# Antibody Fv variants against the N-terminal domain of PHO85 cyclin-9

The target is the cyclin N-terminal domain of PHO85 cyclin-9 from Saccharomyces cerevisiae.

Target sequence: EMIQFLATSTASIIKIRENNNPIQGCRPPDLSIFIKNVVIQSNVQTPTLMATSVYLNKLKSVIPKNVYGINTTRHRIFLGCLILAAKTLNDSSPWNKHWTTYTEGLLRIREVNTIERELLEYLNWDVR

Starting Fv, with residues labelled VH or VL and numbered sequentially along each chain: VH: EVQLVESGGGLVQPGGSLRLSCAASGFNSSRYPMNWVRQAPGKGLEWVGEIEIKLQGYTTHYAESVKGRFTISRDDSKNSLYLQMNSLKTEDTAVYYCARELSSNRLIRSKKNDDAPWGQGTTVTVSS VL: DIVMTQTPLSLSVTPGQPASISCKSSQSLDYHFGYLFLNWVLQKPGQSPQRLIYELSRRVSGVPDRFSGSGSGTDFTLKISRVEAEDVGVYYCMQSLDGITFGQGTKLEIK

Folding the sequences together gives this model.
Amino acid sequence: EMIQFLATSTASIIKIRENNNPIQGCRPPDLSIFIKNVVIQSNVQTPTLMATSVYLNKLKSVIPKNVYGINTTRHRIFLGCLILAAKTLNDSSPWNKHWTTYTEGLLRIREVNTIERELLEYLNWDVR
Amino acid sequence: EVQLVESGGGLVQPGGSLRLSCAASGFNSSRYPMNWVRQAPGKGLEWVGEIEIKLQGYTTHYAESVKGRFTISRDDSKNSLYLQMNSLKTEDTAVYYCARELSSNRLIRSKKNDDAPWGQGTTVTVSS
Amino acid sequence: DIVMTQTPLSLSVTPGQPASISCKSSQSLDYHFGYLFLNWVLQKPGQSPQRLIYELSRRVSGVPDRFSGSGSGTDFTLKISRVEAEDVGVYYCMQSLDGITFGQGTKLEIK
């Protein structure tokens, strides 16, 4: 139920223009499945998920309404918000290489690092 | 104006040590991964290594050719990047550049990362 | 390490004509989450390097639209639709997926 709420919240942030280019190889799992797997693998607790929802709401308020993402944008938004929430609430939160593991190999370390910085830019480096 | 200025280059004998500095101005360097890149006389560009931001653990990565001999560090309070070079070899002779990573991959079209600054370089000569 | 191989290593072009530079990587840079870690860097004579293209095809701010990047998998191309005198220099492809590696460079000259 929390997973479905997070999936709905994440999806509401941005519209998606489907990527029809097979060269991109961008066929991510269903958003709800991706969120569920990352949450289970990372073993984050309810306060972290609630903080993730706060970051999602902040992001929704700053993203222009007439822009489109690609088929991985929603997954990237969620993951970035989750990582920032985990790091904000927990001094011993996992290193970013461990986050690659929690995505079951979908992302390499450079992608995780890029996602995190990208979200910080949109949140104007204000994660409180 | 965004600038990176390297210093500390010079002539050193094989086996010696040298410490390079890179002073950033016009931007908050703490928000960006930073790189060292070198160019031997008449040769192409060669990556030396990188250092991640504080939120990402200040993790460093090095090219195999310098691993174990070179150490990258940063001082965010001074907006500065450093390269400690030990056990220098003649093949380390090069112009050394510091470079800021671009903010890559935007979720929306917005604020440009319009500077991808490289410094002007500082020359290191390792010879007997 | 990912090896980047450029062709040609030298290119002489009449002003106003197109130019094309090829870069091949020793392993695929297509990662399945939509990030592309292929870049192009230009070093003009007597200057520091400057990044032209990131994420395969995105121009850095201020780079003219006559520069375009494309490719997939292991094969990448930088095109200049109409070469100008200011385009002279050495062009490097650069991967940033696993560490950073540069190609050998392609020297562009004006005839």

All structures, and all judgements of whether binding rises, falls or holds, are computed rather than measured.

## Variant 1

VL His32, which packs against target Leu106, changes to Thr, and VL Leu36, which has no stable contact, to Asn. The predicted interaction is preserved, and the starting design remains the baseline. VL Thr32 rests on target Cys26 instead, while VL Asn36 stays unengaged, so the histidine's packing appears dispensable.

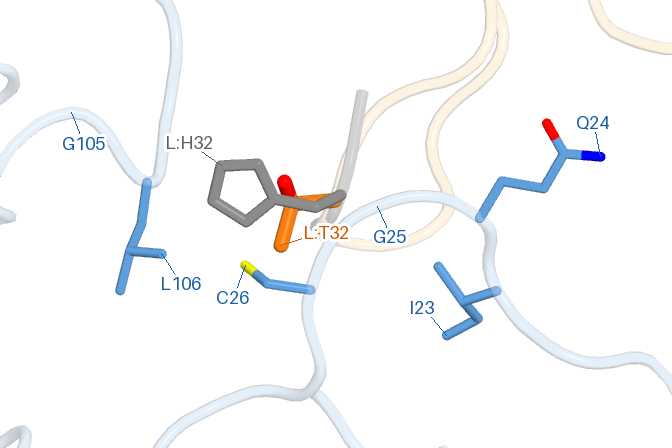
VL His32 to Thr near target Cys26 and Leu106, with the old side chain gray, the new one orange and target residues blue. The close-ups each come from a single predicted structure, whose polar contacts are dashed; a bond that most other predictions lack is treated as absent in the text.

## Variant 2

VH Gly57 to Leu accompanies VL Leu97 to Gln. The glycine grazes target Trp95, and the original leucine lies against target Arg108. The modelled interaction suffers. Both replacements pack against those same partners, but the pose shifts and VH Leu107 loses target Glu118. Added bulk at VH position 57 may displace the binder, although neither substitution is tested alone.

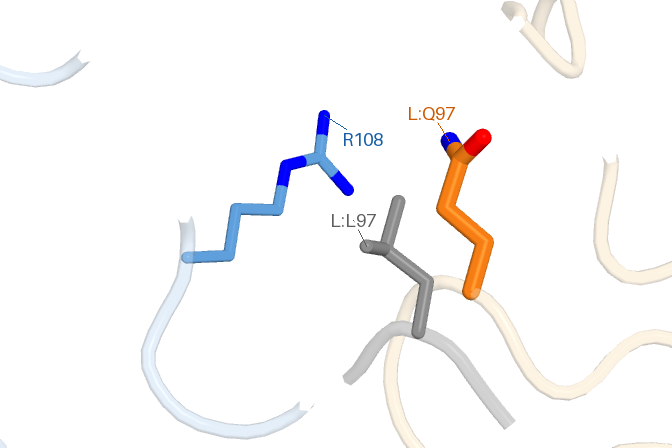
VL Leu97 to Gln beside target Arg108.

## Variant 3

VH Pro33, against target Arg117, changes to Tyr. VL Tyr35, against target Arg76, Glu111, Thr114 and Ile115, changes to Thr. The model indicates that binding is probably impaired. VH Tyr33 hydrogen-bonds to target Asn113, but VH Glu52 loses its bond there. VL Thr35 only brushes target Gln24 and seems too short to replace the ring's packing.

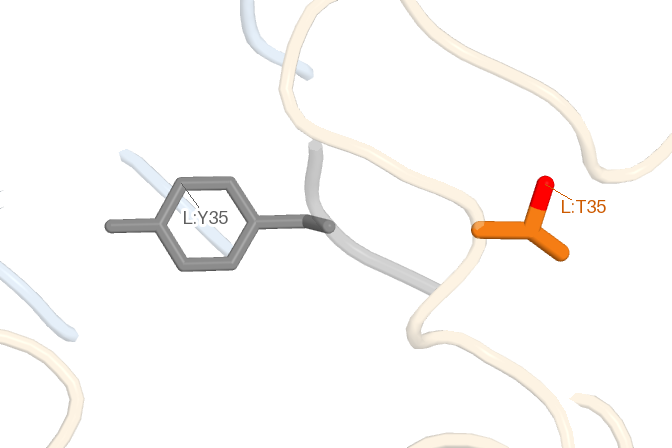
VL Tyr35 to Thr, with the old binder overlaid on the new pose and no target residue near enough to draw.

## Variant 4

VH Arg31, which rests on target Trp125, changes to Trp, and VH Arg106, whose backbone bonds to target Glu118, to Asn. The pair probably weakens predicted affinity. The pose shifts, with VH Trp31 retaining the packing but VH Asn106 scarcely reaching the glutamate. The lost hydrogen bond is a plausible cause.

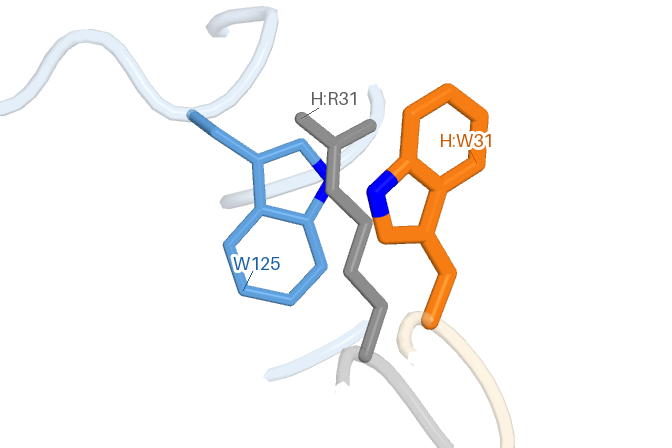
VH Arg31 to Trp beside target Trp125.

## Variant 5

VH Glu52, hydrogen-bonded to target Asn113, changes to Tyr, and VH Gly57, near target Trp95, to Met. The model estimates that binding is probably diminished. VH Tyr52 bonds to target Arg110, and VH Met57 lies against target Trp95. As in variant 2, the pose moves and VH Leu107 loses target Glu118, again suggesting little room at VH position 57.

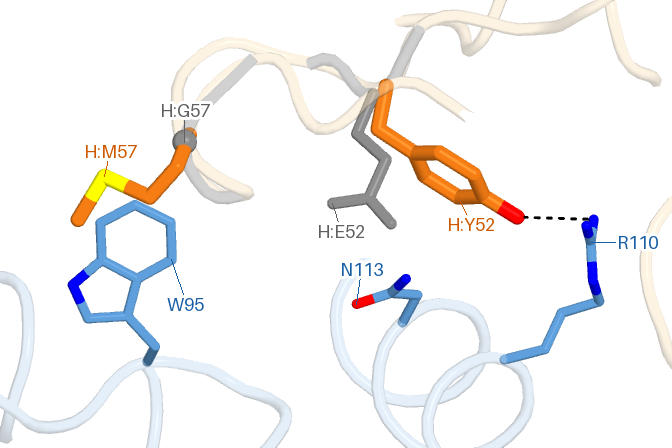
VH Glu52 to Tyr and VH Gly57 to Met with target Trp95, Arg110 and Asn113.

## Variant 6

VH Tyr32, which skims target Glu121, changes to Gly, and VH Gln56, bonded to target Glu116 and the Asn113 backbone, to Asn. This variant is expected to bind less avidly than the baseline. VH Asn56 bonds to target Lys87, Asn96 and Glu116 but leaves Asn113. Its shorter reach may be responsible, or the glycine may loosen CDR-H1.

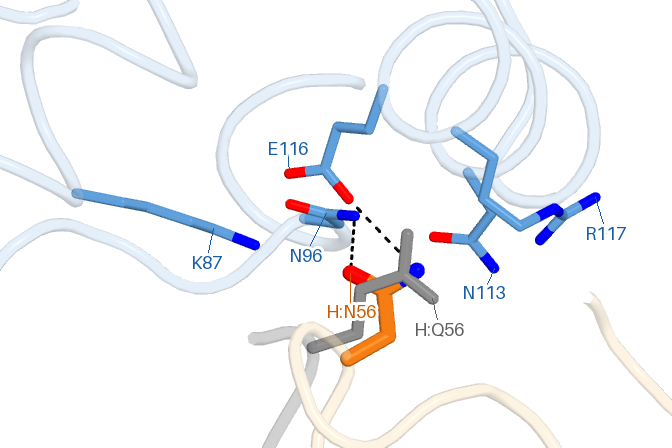
VH Gln56 to Asn among target Lys87, Asn96, Asn113 and Glu116.

## Variant 7

VL Tyr31 and VL Gly99 both change to Leu. The tyrosine bonds to the target Gly105 backbone and packs against target Arg108, while the glycine grazes target Arg110. The computed interaction is preserved, and the baseline stands. Neither leucine makes much contact, but in the shifted pose a salt bridge from VH Arg106 to target Glu118 may compensate.

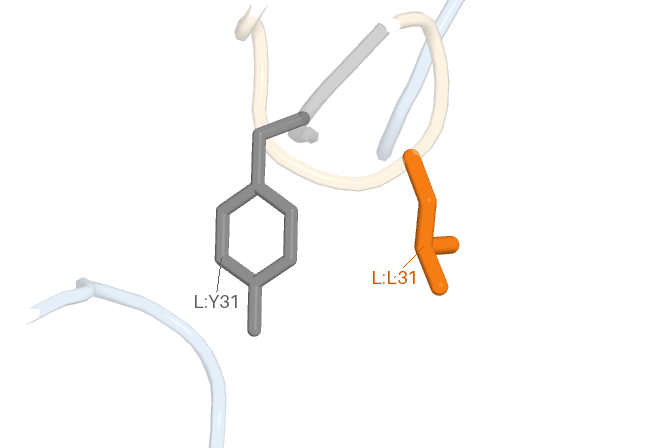
VL Tyr31 to Leu, with the old binder overlaid on the new pose and no target residue within drawing range.

## Variant 8

VH Arg31 and VL His32, which contact target Trp125 and Leu106 respectively, both change to Gly. The predicted interaction is essentially unaffected, and neither substitution is kept. Both contacts fade as the pose shifts, and VH Glu101 gains a bond to target Thr114. Neither original side chain seems essential.

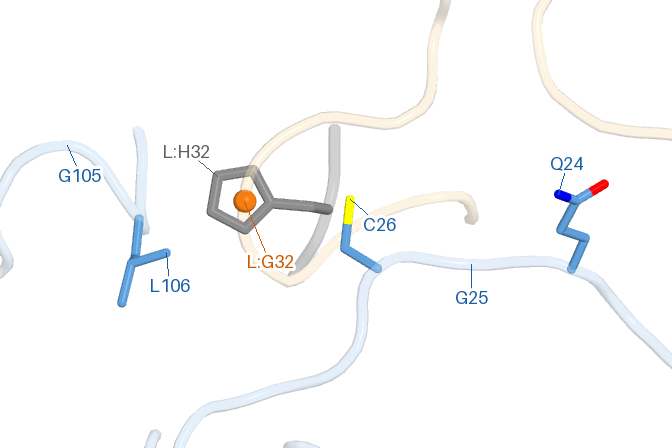
VL His32 to Gly near target Cys26, Gly105 and Leu106.

## Variant 9

VL His32, against target Leu106, changes to Asn, and VL Phe33 to Ser. The phenylalanine packs among target Pro28, Phe34, Thr72, His75, Leu106 and Leu107. The model reports improved binding, and this variant becomes the baseline.

VL Asn32 keeps the packing and adds a bond to the target Gly105 backbone. VL Ser33 retains a backbone bond to target Thr72 and adds hydrogen bonds to target Arg76, Glu111 and the Leu106 backbone. Compact polar residues may satisfy these charged groups and backbone atoms better than rings do, though the gain belongs to the pair.

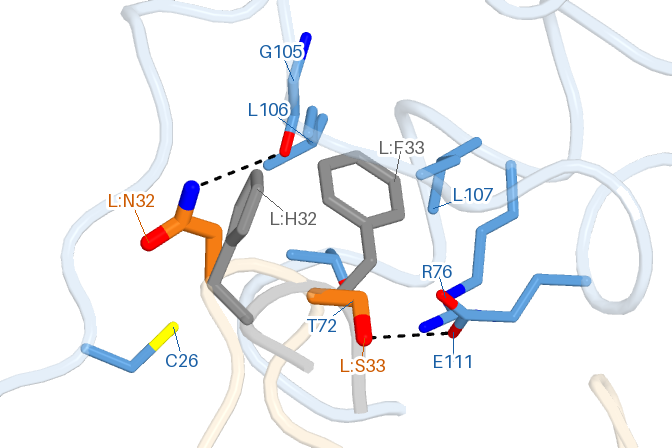
VL Phe33 to Ser and VL His32 to Asn with target Thr72, Arg76, Gly105, Leu106 and Glu111.

## Variant 10

VL Tyr35, now against target Ile70 and Arg76, changes to Met, and VL Phe37, against target Glu111, to Tyr. The pair leaves predicted affinity about as it is and is not retained. Methionine reproduces the packing, suggesting that a long nonpolar side chain suffices. VL Tyr37 adds a bond to target Glu111, perhaps offset by backbone bonds lost elsewhere.

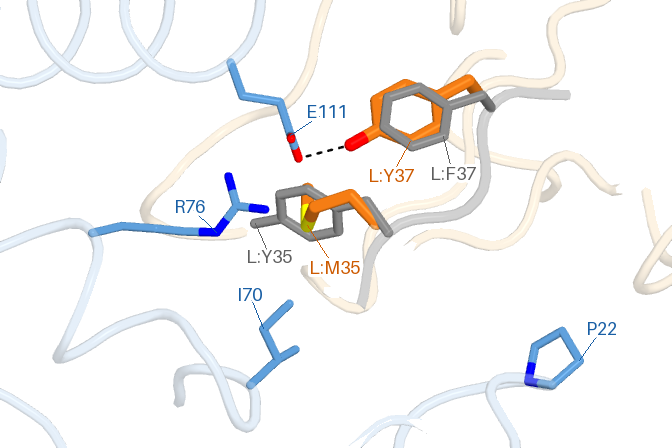
VL Tyr35 to Met and VL Phe37 to Tyr with target Ile70, Arg76 and Glu111.

## Variant 11

VH Arg31, on target Trp125, changes to Pro, and VH Gln56, now bonded to target Asn113, Glu116 and Arg117, to Met. The model estimates diminished binding. VH Met56 packs against target Asn113 and Glu116 without hydrogen bonds, a likely cost. VH Pro31 gives up the tryptophan contact, which variant 8 tolerates, but proline could also strain the loop.

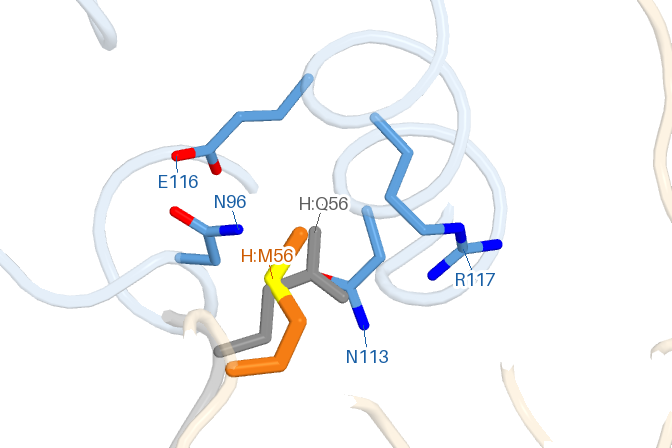
VH Gln56 to Met beside target Asn113, Glu116 and Arg117.

## Variant 12

VH Leu55 to Arg accompanies VH Glu101 to Asp. The leucine touches target Glu116 and bonds through its backbone to target Lys87, while VH Glu101 forms a salt bridge with target Arg117. The variant is expected to bind more avidly and becomes the baseline.

VH Arg55 keeps the backbone bond, packs against target Lys87 and Leu120, and forms a salt bridge with target Glu116. VH Asp101 preserves the existing bridge. The added charge pair is a plausible explanation, but neither substitution is isolated.

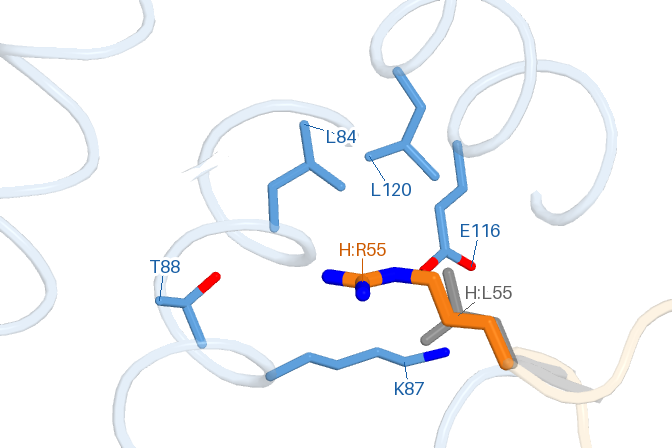
VH Leu55 to Arg among target Lys87, Glu116 and Leu120.

## Variant 13

VL Tyr31, contacting target Gly105, Leu107 and Arg108, changes to Ala, and VL Gly99, whose backbone now bonds to target Arg110, to Asn. The predicted interaction is slightly strengthened, and both substitutions enter the baseline. Neither new residue makes much contact, although backbone bonds form from VL Asp98 to target Arg110 and from VL Ser33 to target Leu106. With other bonds lost, the contacts do not clearly explain the gain.

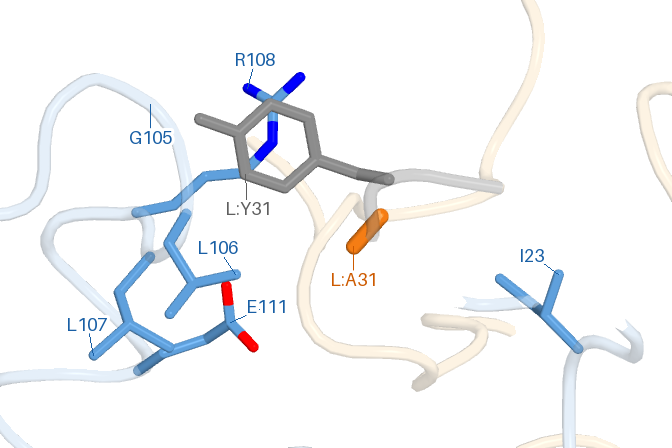
VL Tyr31 to Ala near target Ile23, Gly105, Arg108 and Glu111.

## Variant 14

VH Gln56, bonded to target Asn113, Glu116 and Arg117, changes to Tyr. VL Ser33, bonded to target Thr72, Leu106 and Glu111, changes to Gln. The modelled interaction suffers greatly. VH Tyr56 keeps the same partners, but VL Gln33 loses target Glu111 while engaging target Arg76. VH Arg55 loses its backbone bond to target Lys87 and sits near that residue's like charge. The larger side chains may disturb both polar networks.

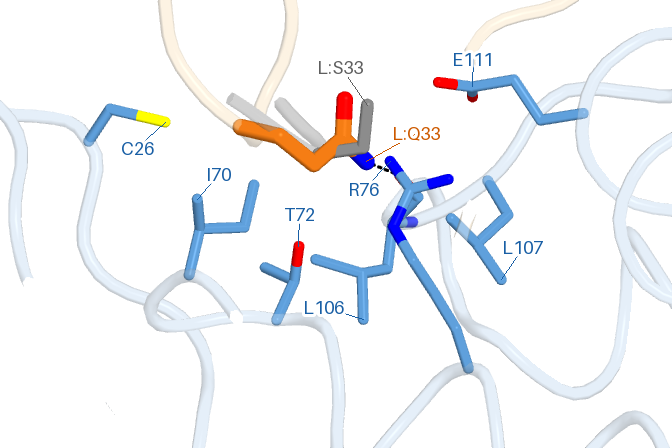
VL Ser33 to Gln among target Thr72, Arg76, Leu106 and Glu111.

## Variant 15

VH Leu107, against target Arg76, Ile77, Glu118 and Leu119, changes to Gln. VH Ile108, against target Ile63, Val67 and Tyr122, changes to Met. The model reports essentially unaltered binding, and the baseline stands. VH Gln107 bonds to target Arg76, while VH Met108 takes over target Ile77 and Leu119. Both keep backbone bonds to target Glu118, which may explain the tolerance.

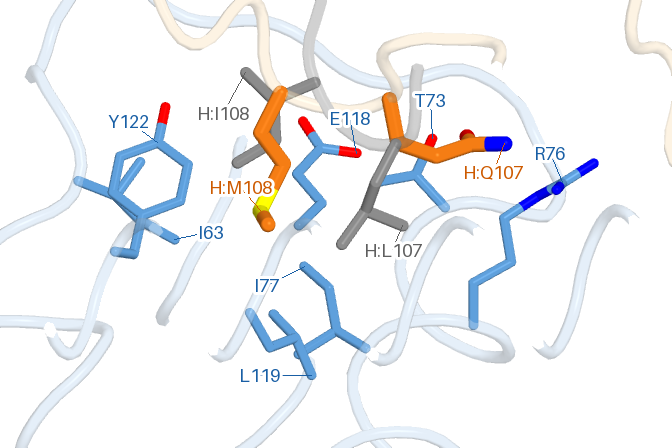
VH Ile108 to Met and VH Leu107 to Gln with target Arg76, Ile77, Glu118 and Tyr122.

## Overall design

Variant 13 is the best design, with a confidently modelled interface and far better predicted binding than the start. It carries VH Leu55 to Arg, VH Glu101 to Asp, VL Tyr31 to Ala, VL His32 to Asn, VL Phe33 to Ser and VL Gly99 to Asn.

Final sequence: VH: EVQLVESGGGLVQPGGSLRLSCAASGFNSSRYPMNWVRQAPGKGLEWVGEIEIKRQGYTTHYAESVKGRFTISRDDSKNSLYLQMNSLKTEDTAVYYCARDLSSNRLIRSKKNDDAPWGQGTTVTVSS VL: DIVMTQTPLSLSVTPGQPASISCKSSQSLDANSGYLFLNWVLQKPGQSPQRLIYELSRRVSGVPDRFSGSGSGTDFTLKISRVEAEDVGVYYCMQSLDNITFGQGTKLEIK

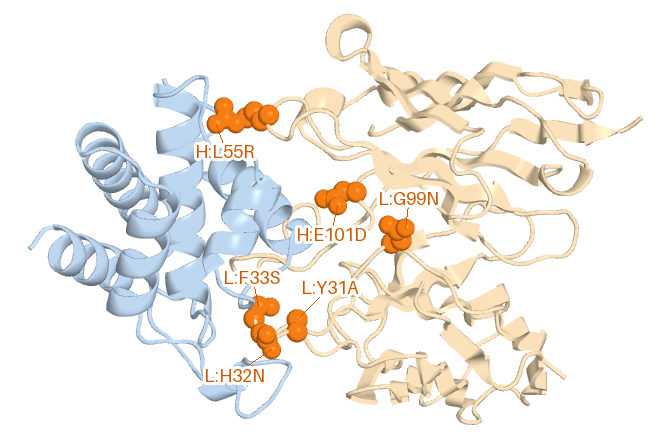
The final complex, with the target pale blue, the binder pale orange and side chains that differ from the start as orange spheres.

## What the predictions favor

Along the target helix spanning Arg110 to Glu121, the predictions favor complementary charges. VH Arg55 and VH Arg106 meet target Glu116, Glu118 and Glu121, while VH Glu50 and VH Asp101 meet target Arg110 and Arg117. Glutamine at VH position 56 appears to offer suitable reach and hydrogen bonding.

At VL positions 32 and 33, they favor compact polar residues that bond to target Glu111 and the backbone of target Gly105 and Leu106. Sizeable hydrophobic side chains suit VH position 108, against target Ile63 and Tyr122, and VL position 35, against target Ile70 and Arg76. Methionine is tolerated at both.

Because the substitutions come in pairs, individual warnings remain inferences. The predictions argue against bulk at VH position 57, replacing VH Gln56, shortening VH Arg106 or VL Tyr35 to a small polar residue, and enlarging VL Ser33.